# Designing an antibody Fv against a pyridoxamine 5'-phosphate oxidase domain protein

How does an antibody grip a surface where acidic side chains crowd beside aromatic and aliphatic ones? Covering a carboxylate strips away its water, a cost that new polar partners must repay, while nonpolar groups need a close fit. This site belongs to a pyridoxamine 5'-phosphate oxidase N-terminal domain-containing protein from the bacterial candidate phyla.

Target: MALNKSEITKLLSKEQLVYIATVKQNGNPHIAPIWFVYHQGKIYFETDKTTVKFGNIKRHNRIALCFSGKPGYIIEGSVEWWVEKEAPVPFRKLLWEKYGKDMDDSYITEKTYIFEVIPEKEMSWHYAPGWD

Starting Fv: VH: QVQLVQSGAEVKKPGASVKVSCKASGYTFTDYLMHWVRQAPGQGLEWMGRIIIEFDVTKYAPRLQDRVTMTRDTSTSTVYMELSSLRSEDTAVYYCARIAVPGDDYWGQGTTVTVSS VL: DVVMTQSPLSLPVTLGQPASISCKSSQSIVNRRGKTLLNWFQQRPGQSPRRLIYWLSNRDSGVPDRFSGSGSGTDFTLKISRVEAEDVGVYYCMQGLKGLYTFGQGTRLEIK

Modelled complex:
Amino acid sequence: MALNKSEITKLLSKEQLVYIATVKQNGNPHIAPIWFVYHQGKIYFETDKTTVKFGNIKRHNRIALCFSGKPGYIIEGSVEWWVEKEAPVPFRKLLWEKYGKDMDDSYITEKTYIFEVIPEKEMSWHYAPGWD
Amino acid sequence: QVQLVQSGAEVKKPGASVKVSCKASGYTFTDYLMHWVRQAPGQGLEWMGRIIIEFDVTKYAPRLQDRVTMTRDTSTSTVYMELSSLRSEDTAVYYCARIAVPGDDYWGQGTTVTVSS
Amino acid sequence: DVVMTQSPLSLPVTLGQPASISCKSSQSIVNRRGKTLLNWFQQRPGQSPRRLIYWLSNRDSGVPDRFSGSGSGTDFTLKISRVEAEDVGVYYCMQGLKGLYTFGQGTRLEIK
Repeated sequence: MALNKSEITKLLSKEQLVYIATVKQNGNPHIAPIWFVYHQGKIYFETDKTTVKFGNIKRHNRIALCFSGKPGYIIEGSVEWWVEKEAPVPFRKLLWEKYGKDMDDSYITEKTYIFEVIPEKEMSWHYAPGWD
Repeated sequence: QVQLVQSGAEVKKPGASVKVSCKASGYTFTDYLMHWVRQAPGQGLEWMGRIIIEFDVTKYAPRLQDRVTMTRDTSTSTVYMELSSLRSEDTAVYYCARIAVPGDDYWGQGTTVTVSS
Repeated sequence: DVVMTQSPLSLPVTLGQPASISCKSSQSIVNRRGKTLLNWFQQRPGQSPRRLIYWLSNRDSGVPDRFSGSGSGTDFTLKISRVEAEDVGVYYCMQGLKGLYTFGQGTRLEIK
């Protein structure tokens, strides 16, 4: 059974990692754990221009996200991005509110790019009763 | 261009408090953190804490957590460090510092605080 | 919680010769983005400190290229390829994991 909106909101509000898959220039997969925020029904994440995932996205705007929590949730799609000062959300504040106890200060001071996830396909499921 | 100008030297008795100011100019005050670092005579650098100016959020060195308070006033671009229950071992030069990562750092001129009976 | 241990604590060097300063952390100081949160500072006699290196190996503006930082795991090194008279002072490493910062004890560099 797929998740309803309330279940998705609860999952995405949890302090957790998401795993992002991107496609390298040679066609091979790349996967990395990232932090994310959920704001006004949308998922945002950050990375700087020197990362493998940024280069992959810039060449081929395709991603998949696998959320580490329960219940299960996977998104496939693309992204739109901005330099941080142009982003449509107060990303640093939202990130601090969600993960601040585990952040080093580079997450506040480093100039970065903010990505909005554009879902094209979503898959979700509940686990069997008693599987937490 | 970027300047951090600190308040003047202080002489205090044990048990008193001291409040050192650090006025910033030449940059967007709220875009950066401010650190406080002290150095006792003939000793190394000791990190005291830092404040995230935009959010008014602090972290302090565990040794000092019960005695130090850092605040800021965005209307005057000024950071304050208050150290209470002073002891003779608090005699030191106190620096404010804008330590950006990435970016360059800038330090105040230092404020000498002497604690003596 | 993270202890930074420098060696040597005193480093006499002949002018024009290389110098090397070691710093060891008590645990990993790598964040989730893969950045090594190590900084190097210089304090010349009678002056405020000045940062030389951030994130292991990145030089600040105006820092001569004779200064370089490197390291792996918990072992870090500041190198000066040819010591000049103005390099006299105390050098500190500093880490910033989780927004809590600690300095090493300092290494006093002197011309012999």

Every structure and binding effect here is computed, not measured. Numbering runs sequentially along each chain. Antibody residues carry VH or VL, and all others belong to the target.

1. Does VL K98R help or harm binding? Neither, really, in the prediction. Lysine and arginine at this CDR-L3 position both only graze Lys101 through Asp104, so the starting design remains the running best.

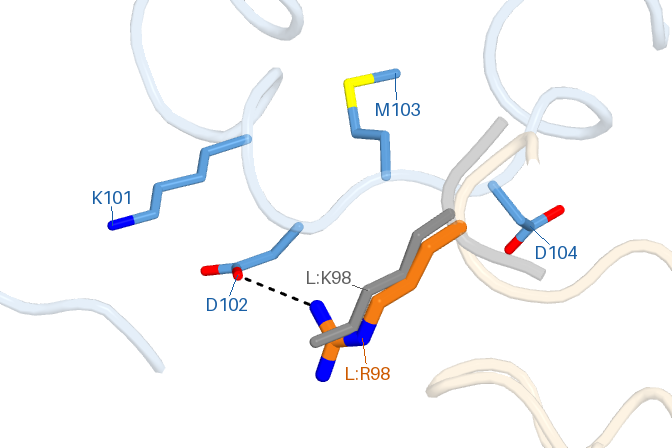
VL K98R beside Lys101 through Asp104, with the old side chain gray, the new one orange and target residues blue. Each close-up shows one of several predicted models, with close polar atoms joined by dashes; the text follows the consensus of the predictions, so the two can differ.

2. Should you prioritize VH F55Q + VH V101I? There is no particular reason to, as predicted binding hardly moves. Glutamine gives up the ring's packing against Lys93. Isoleucine keeps the hydrogen bond to Thr109, which uses the antibody's backbone. Neither change is kept.

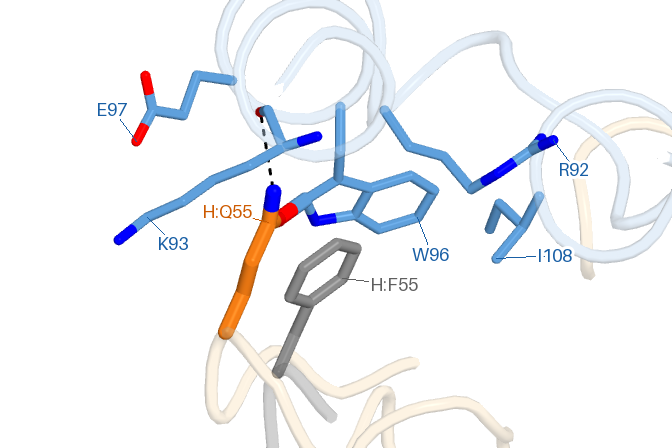
VH F55Q near Arg92, Lys93, Trp96 and Ile108.

3. Is VL R32H + VL Y101F bad news? No, the prediction is neutral, and the running best stays. Histidine still rests against Leu17 and Trp35. Phenylalanine still touches Asp105 but lacks the hydroxyl that bonded to it. The backbone bond from VH Val101 to Thr109 also goes, with little apparent net cost.

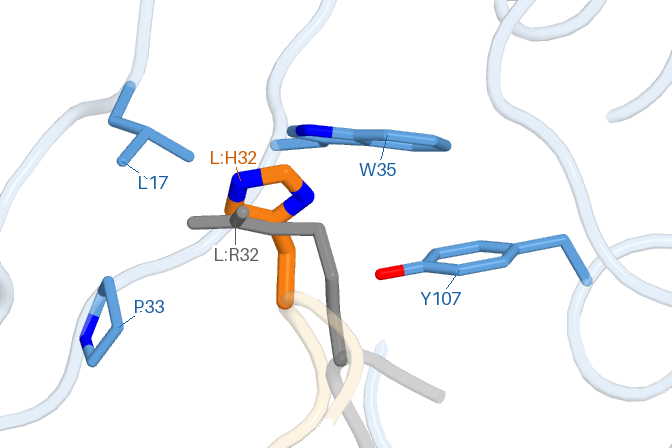
VL R32H near Leu17, Pro33, Trp35 and Tyr107.

4. Can you order VH V57R + VL G99N without worry? No, binding is expected to drop, and the pair is set aside. Arginine retains contact with Trp96, while asparagine adds hydrogen bonds to Met103 and Asp105 where glycine hardly reached. These contacts do not explain the loss, a reminder that extra bonds guarantee nothing.

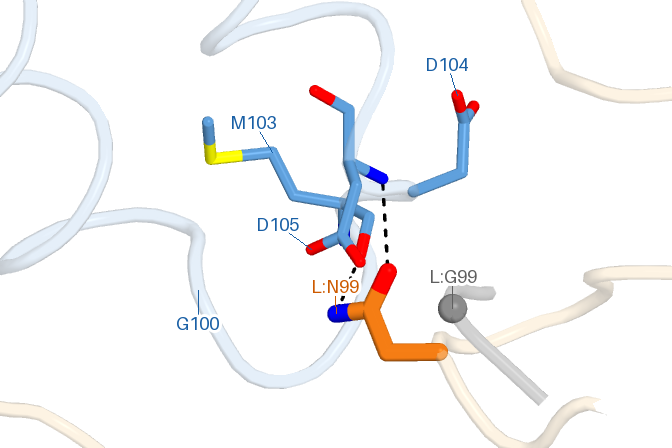
VL G99N beside Gly100, Met103, Asp104 and Asp105.

5. Does VH I52T + VL G99R help or harm? It harms predicted binding greatly and is discarded. No reliable bound arrangement emerges, so any explanation is tentative. Threonine may lose isoleucine's nonpolar fit against Trp96 and Ile108, or arginine may be too large for glycine's place.

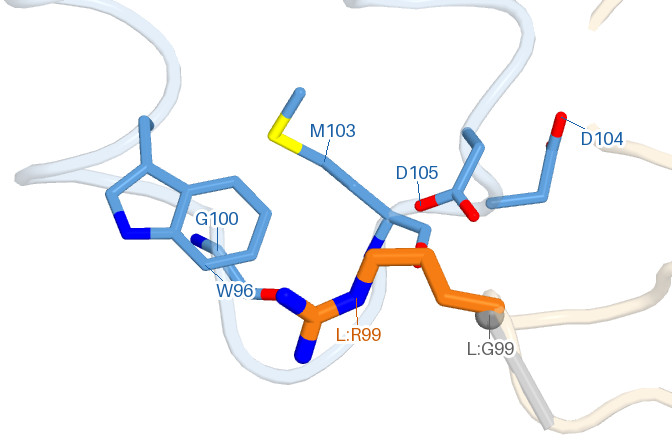
VL G99R, laid onto the earlier design's pose, near Trp96 and Met103 through Asp105.

6. Does VH R50V + VL R33H deserve priority? No, computed binding falls, so the running best stands. The variant cannot be placed with confidence. Previously VH Arg50 formed a salt bridge with Asp105, and VL Arg33 with Glu46 and Glu110, so removing both charges plausibly leaves these acids short of partners.

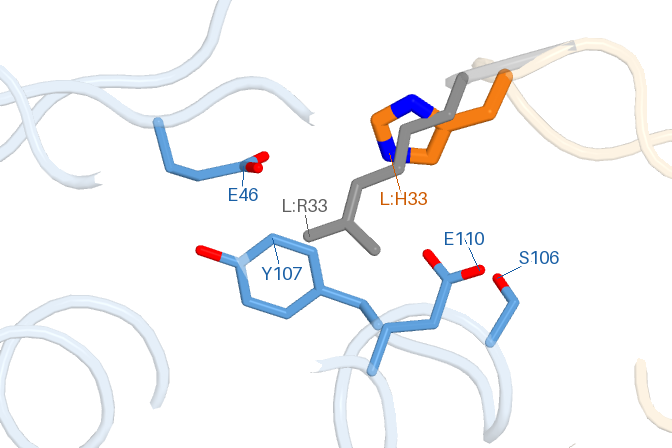
VL R33H with Glu46, Ser106, Tyr107 and Glu110.

7. Does VL R32H + VL K35R spell trouble? No, modelled binding is about level, and the pair is not adopted. VL Arg35 makes salt bridges to Asp48 and Glu110, which lysine scarcely reached. However, histidine loses Leu17 and VL Trp55 loses Ser106, so gains and losses may cancel.

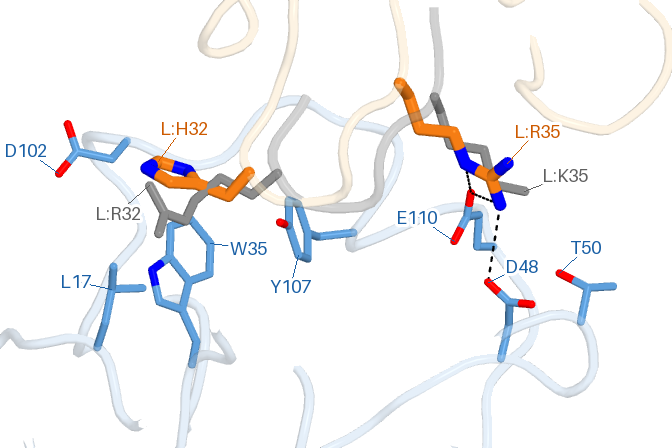
VL R32H + VL K35R near Leu17, Trp35, Asp48 and Glu110.

8. Can you order VH V57A without fear of losing binding? Yes, it is predicted to improve, and this variant becomes the running best. Alanine still touches Trp96. Elsewhere, VH Val101 gains contact with Ser106, while VL Asn31 and VL Arg33 lose hydrogen bonds to it. The smaller side chain may let CDR-H2 settle better against the helix, though the contacts leave the cause unclear.

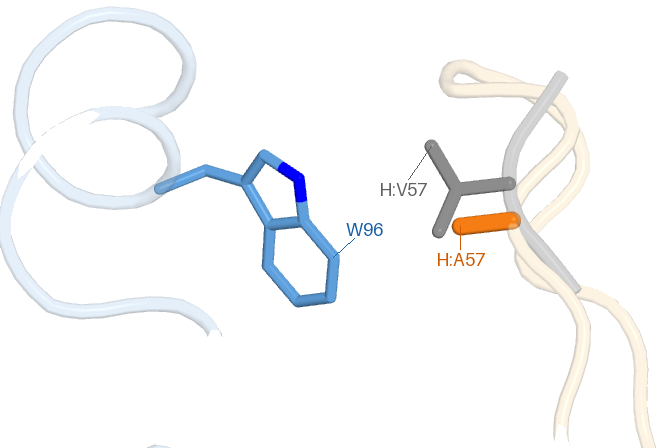
VH V57A beside Trp96.

9. Does VH V101P + VL K98R help or harm? It helps in the prediction, and both changes carry forward. Proline keeps the backbone bond to Thr109 and may stiffen CDR-H3. Arginine preserves the salt bridge that lysine by now makes with Asp102 and adds packing there. VH His35 and VH Ala100 gain contacts with Asp105 as VH Arg50 loses its packing against it, and VH Lys59 bonds to the Gly100 backbone. VL K98R alone was neutral earlier, so credit stays with the pair.

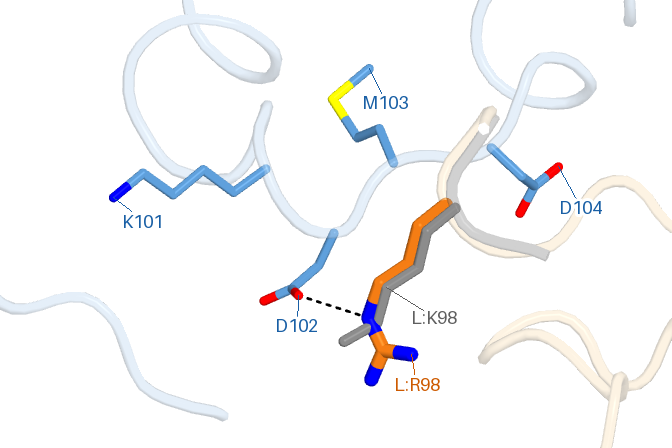
VL K98R alongside Lys101, Asp102, Met103 and Asp104.

10. Should you prioritize VL N31Y + VL Y101R? No, predicted binding falls steeply, and the variant is dropped without a trustworthy pose. VL Asn31 had hydrogen-bonded to Asp104 and Ser106, and VL Tyr101 to Asp105. The replacements probably disturb that fit, even though one brings positive charge to an acidic patch.

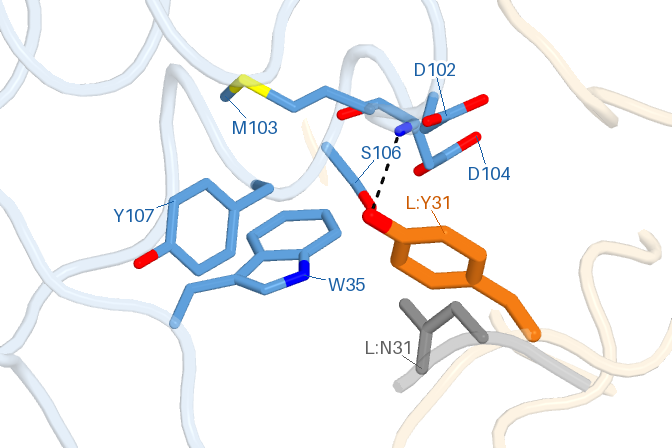
VL N31Y near Trp35, Asp102, Asp104 and Ser106.

11. Is VH A57S + VL G99D bad news? Yes, computed binding suffers badly, and neither change survives. Serine still meets Trp96. The new aspartate bonds to the Asp105 backbone but brings negative charge close to that residue, and VH Arg50 and VH His35 lose their bonds to it. Repulsion is a likely cause, although serine's share is unknown.

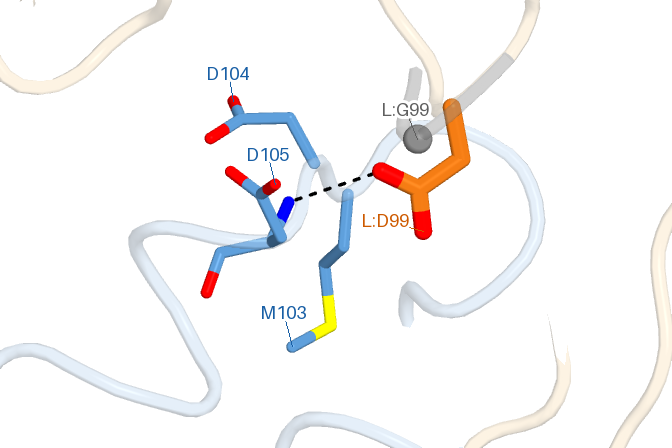
VL G99D beside Met103, Asp104 and Asp105.

12. Is VL R33K + VL R98G safe to order? No, binding is expected to drop, so both arginines stay. Lysine holds Glu110 but misses Glu46, whereas arginine's broad charged tip engaged both. Glycine gives up the salt bridge and packing with Asp102. Either loss could matter.

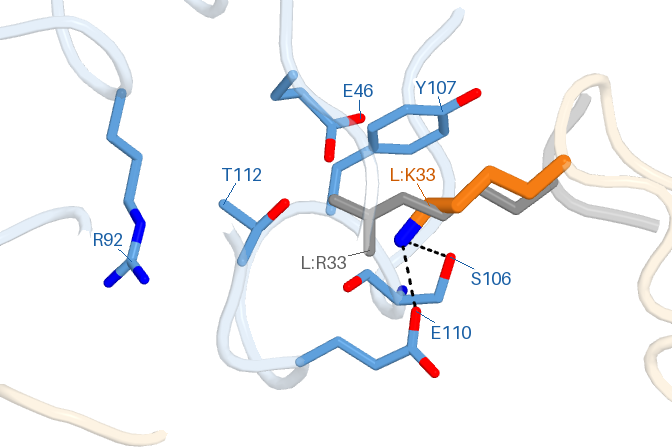
VL R33K among Glu46, Ser106, Tyr107 and Glu110.

13. Does VH L33H help or harm? It harms predicted binding, and leucine remains in CDR-H1. Histidine keeps the contacts with Asp105 and Ile108 and even adds a hydrogen bond to Asp105, while VL Lys35 shifts from Glu110 to Ser106. Burying a polar ring beside Ile108 may cost more than the bond repays.

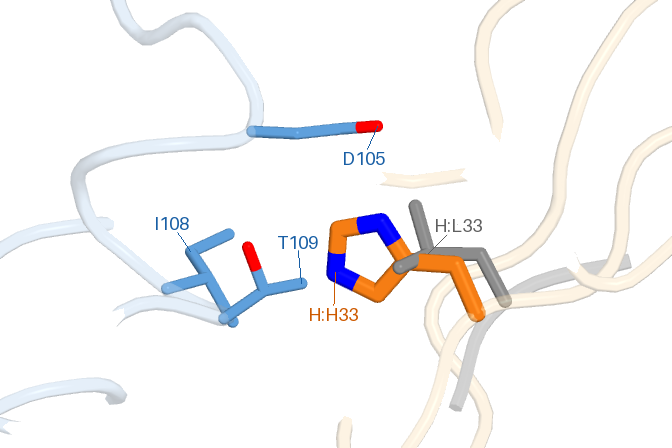
VH L33H near Asp105, Ile108 and Thr109.

14. Should VL N31Y + VL R33Q go high on your list? No, modelled binding falls sharply, leaving the running best in place. Tyrosine bonds to the backbone of Asp102 and Asp104 but loses Ser106. Neutral glutamine forfeits the salt bridges to Glu46 and Glu110 and merely brushes Tyr107. VH contacts with Asp105 and Gly100 also disappear, suggesting that the disturbance spreads.

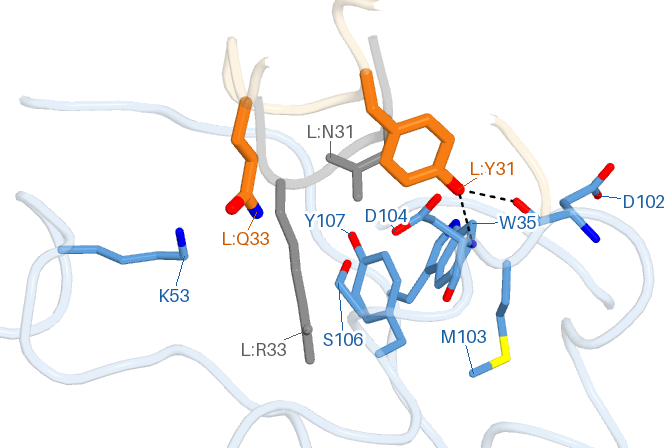
VL N31Y + VL R33Q near Asp102, Asp104, Ser106 and Tyr107.

15. Is VH I53F + VL R32L bad news? No, good news: predicted binding rises, making this the running best. Leucine adds Pro33 and Ile34 to arginine's contacts with Leu17 and Trp35, as suits a nonpolar patch. VH position 53 has no stable target contact before or after, but neighbouring VH Glu54 gains a salt bridge to Arg92. VL Arg33 also gains a bond to Ser106. Either change could contribute.

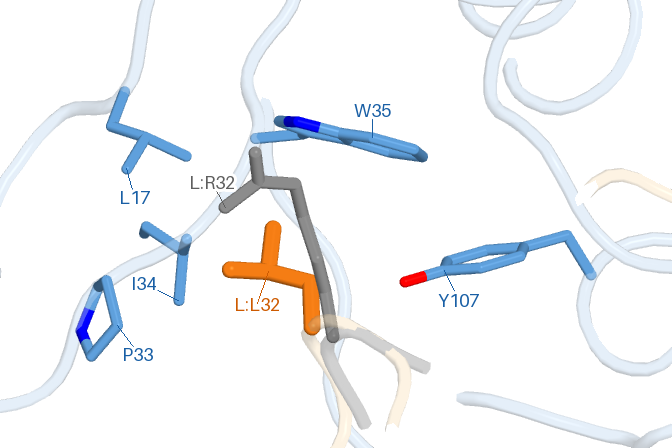
VL R32L beside Leu17, Pro33, Ile34 and Trp35.

16. Can you order VL L32H + VL R98K without worry? No, computed binding drops, and the pair is left behind. Histidine keeps only Trp35 from leucine's patch, whereas lysine preserves the packing and salt bridge with Asp102. That points toward lost nonpolar contact, without isolating it.

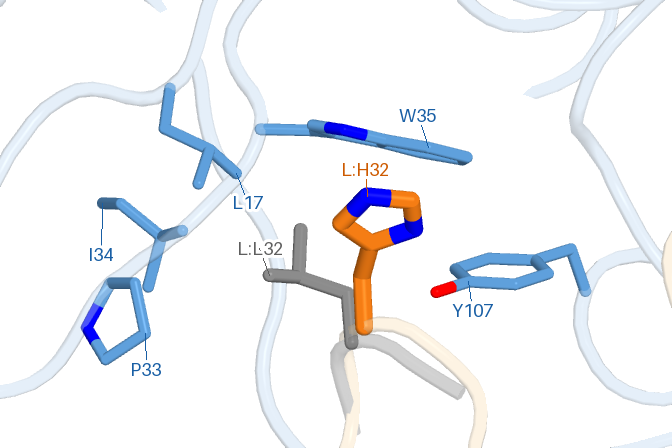
VL L32H with Leu17, Pro33, Ile34 and Trp35.

17. Does VH A57V + VL L32R help or harm? It harms predicted binding, so neither reversion is kept. Valine still touches Trp96, while arginine loses Pro33 and Ile34, and a few contacts shift elsewhere. The result fits both the earlier preference for alanine and a nonpolar patch that suits leucine.

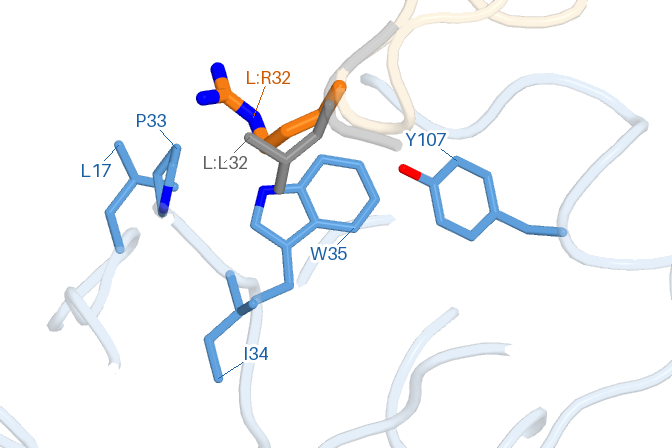
VL L32R near Leu17, Pro33, Ile34 and Trp35.

The best design overall is variant 15, carrying VH I53F + VH V57A + VH V101P + VL R32L + VL K98R. It is predicted to bind far better than the start, with a confidently modelled interface.

Final Fv: VH: QVQLVQSGAEVKKPGASVKVSCKASGYTFTDYLMHWVRQAPGQGLEWMGRIIFEFDATKYAPRLQDRVTMTRDTSTSTVYMELSSLRSEDTAVYYCARIAPPGDDYWGQGTTVTVSS VL: DVVMTQSPLSLPVTLGQPASISCKSSQSIVNLRGKTLLNWFQQRPGQSPRRLIYWLSNRDSGVPDRFSGSGSGTDFTLKISRVEAEDVGVYYCMQGLRGLYTFGQGTRLEIK

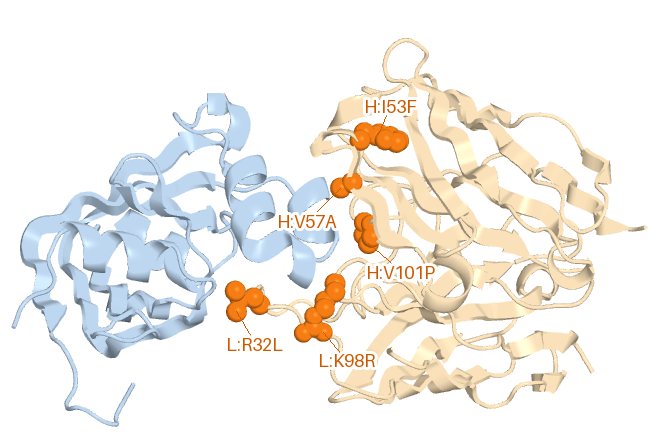
The final complex, with the target pale blue, the Fv pale orange and side chains that differ from the start as orange spheres.

What does this target want? The predictions favor well-placed positive charge against its acids: VH Arg50 at Asp105, VL Arg33 between Glu46 and Glu110, and VL Arg98 at Asp102. VL Asn31 supplies compact hydrogen bonding to Asp104 and Ser106, and VL position 101 appears to suit an aromatic ring.

Around this polar centre, they favor nonpolar side chains: VL Leu32 against Leu17 and Pro33 through Trp35, VH Leu33 and VH Ile52 against Ile108, and small VH Ala57 against Trp96. VH Pro101 preserves the backbone bond to Thr109.

They argue against removing the arginines that meet acids, putting histidine at VH 33 or tyrosine at VL 31, and replacing VL Gly99, especially with a charged residue. Most of these lessons come from paired changes, so those for VH 33 and VH 57, each changed alone, are the most direct.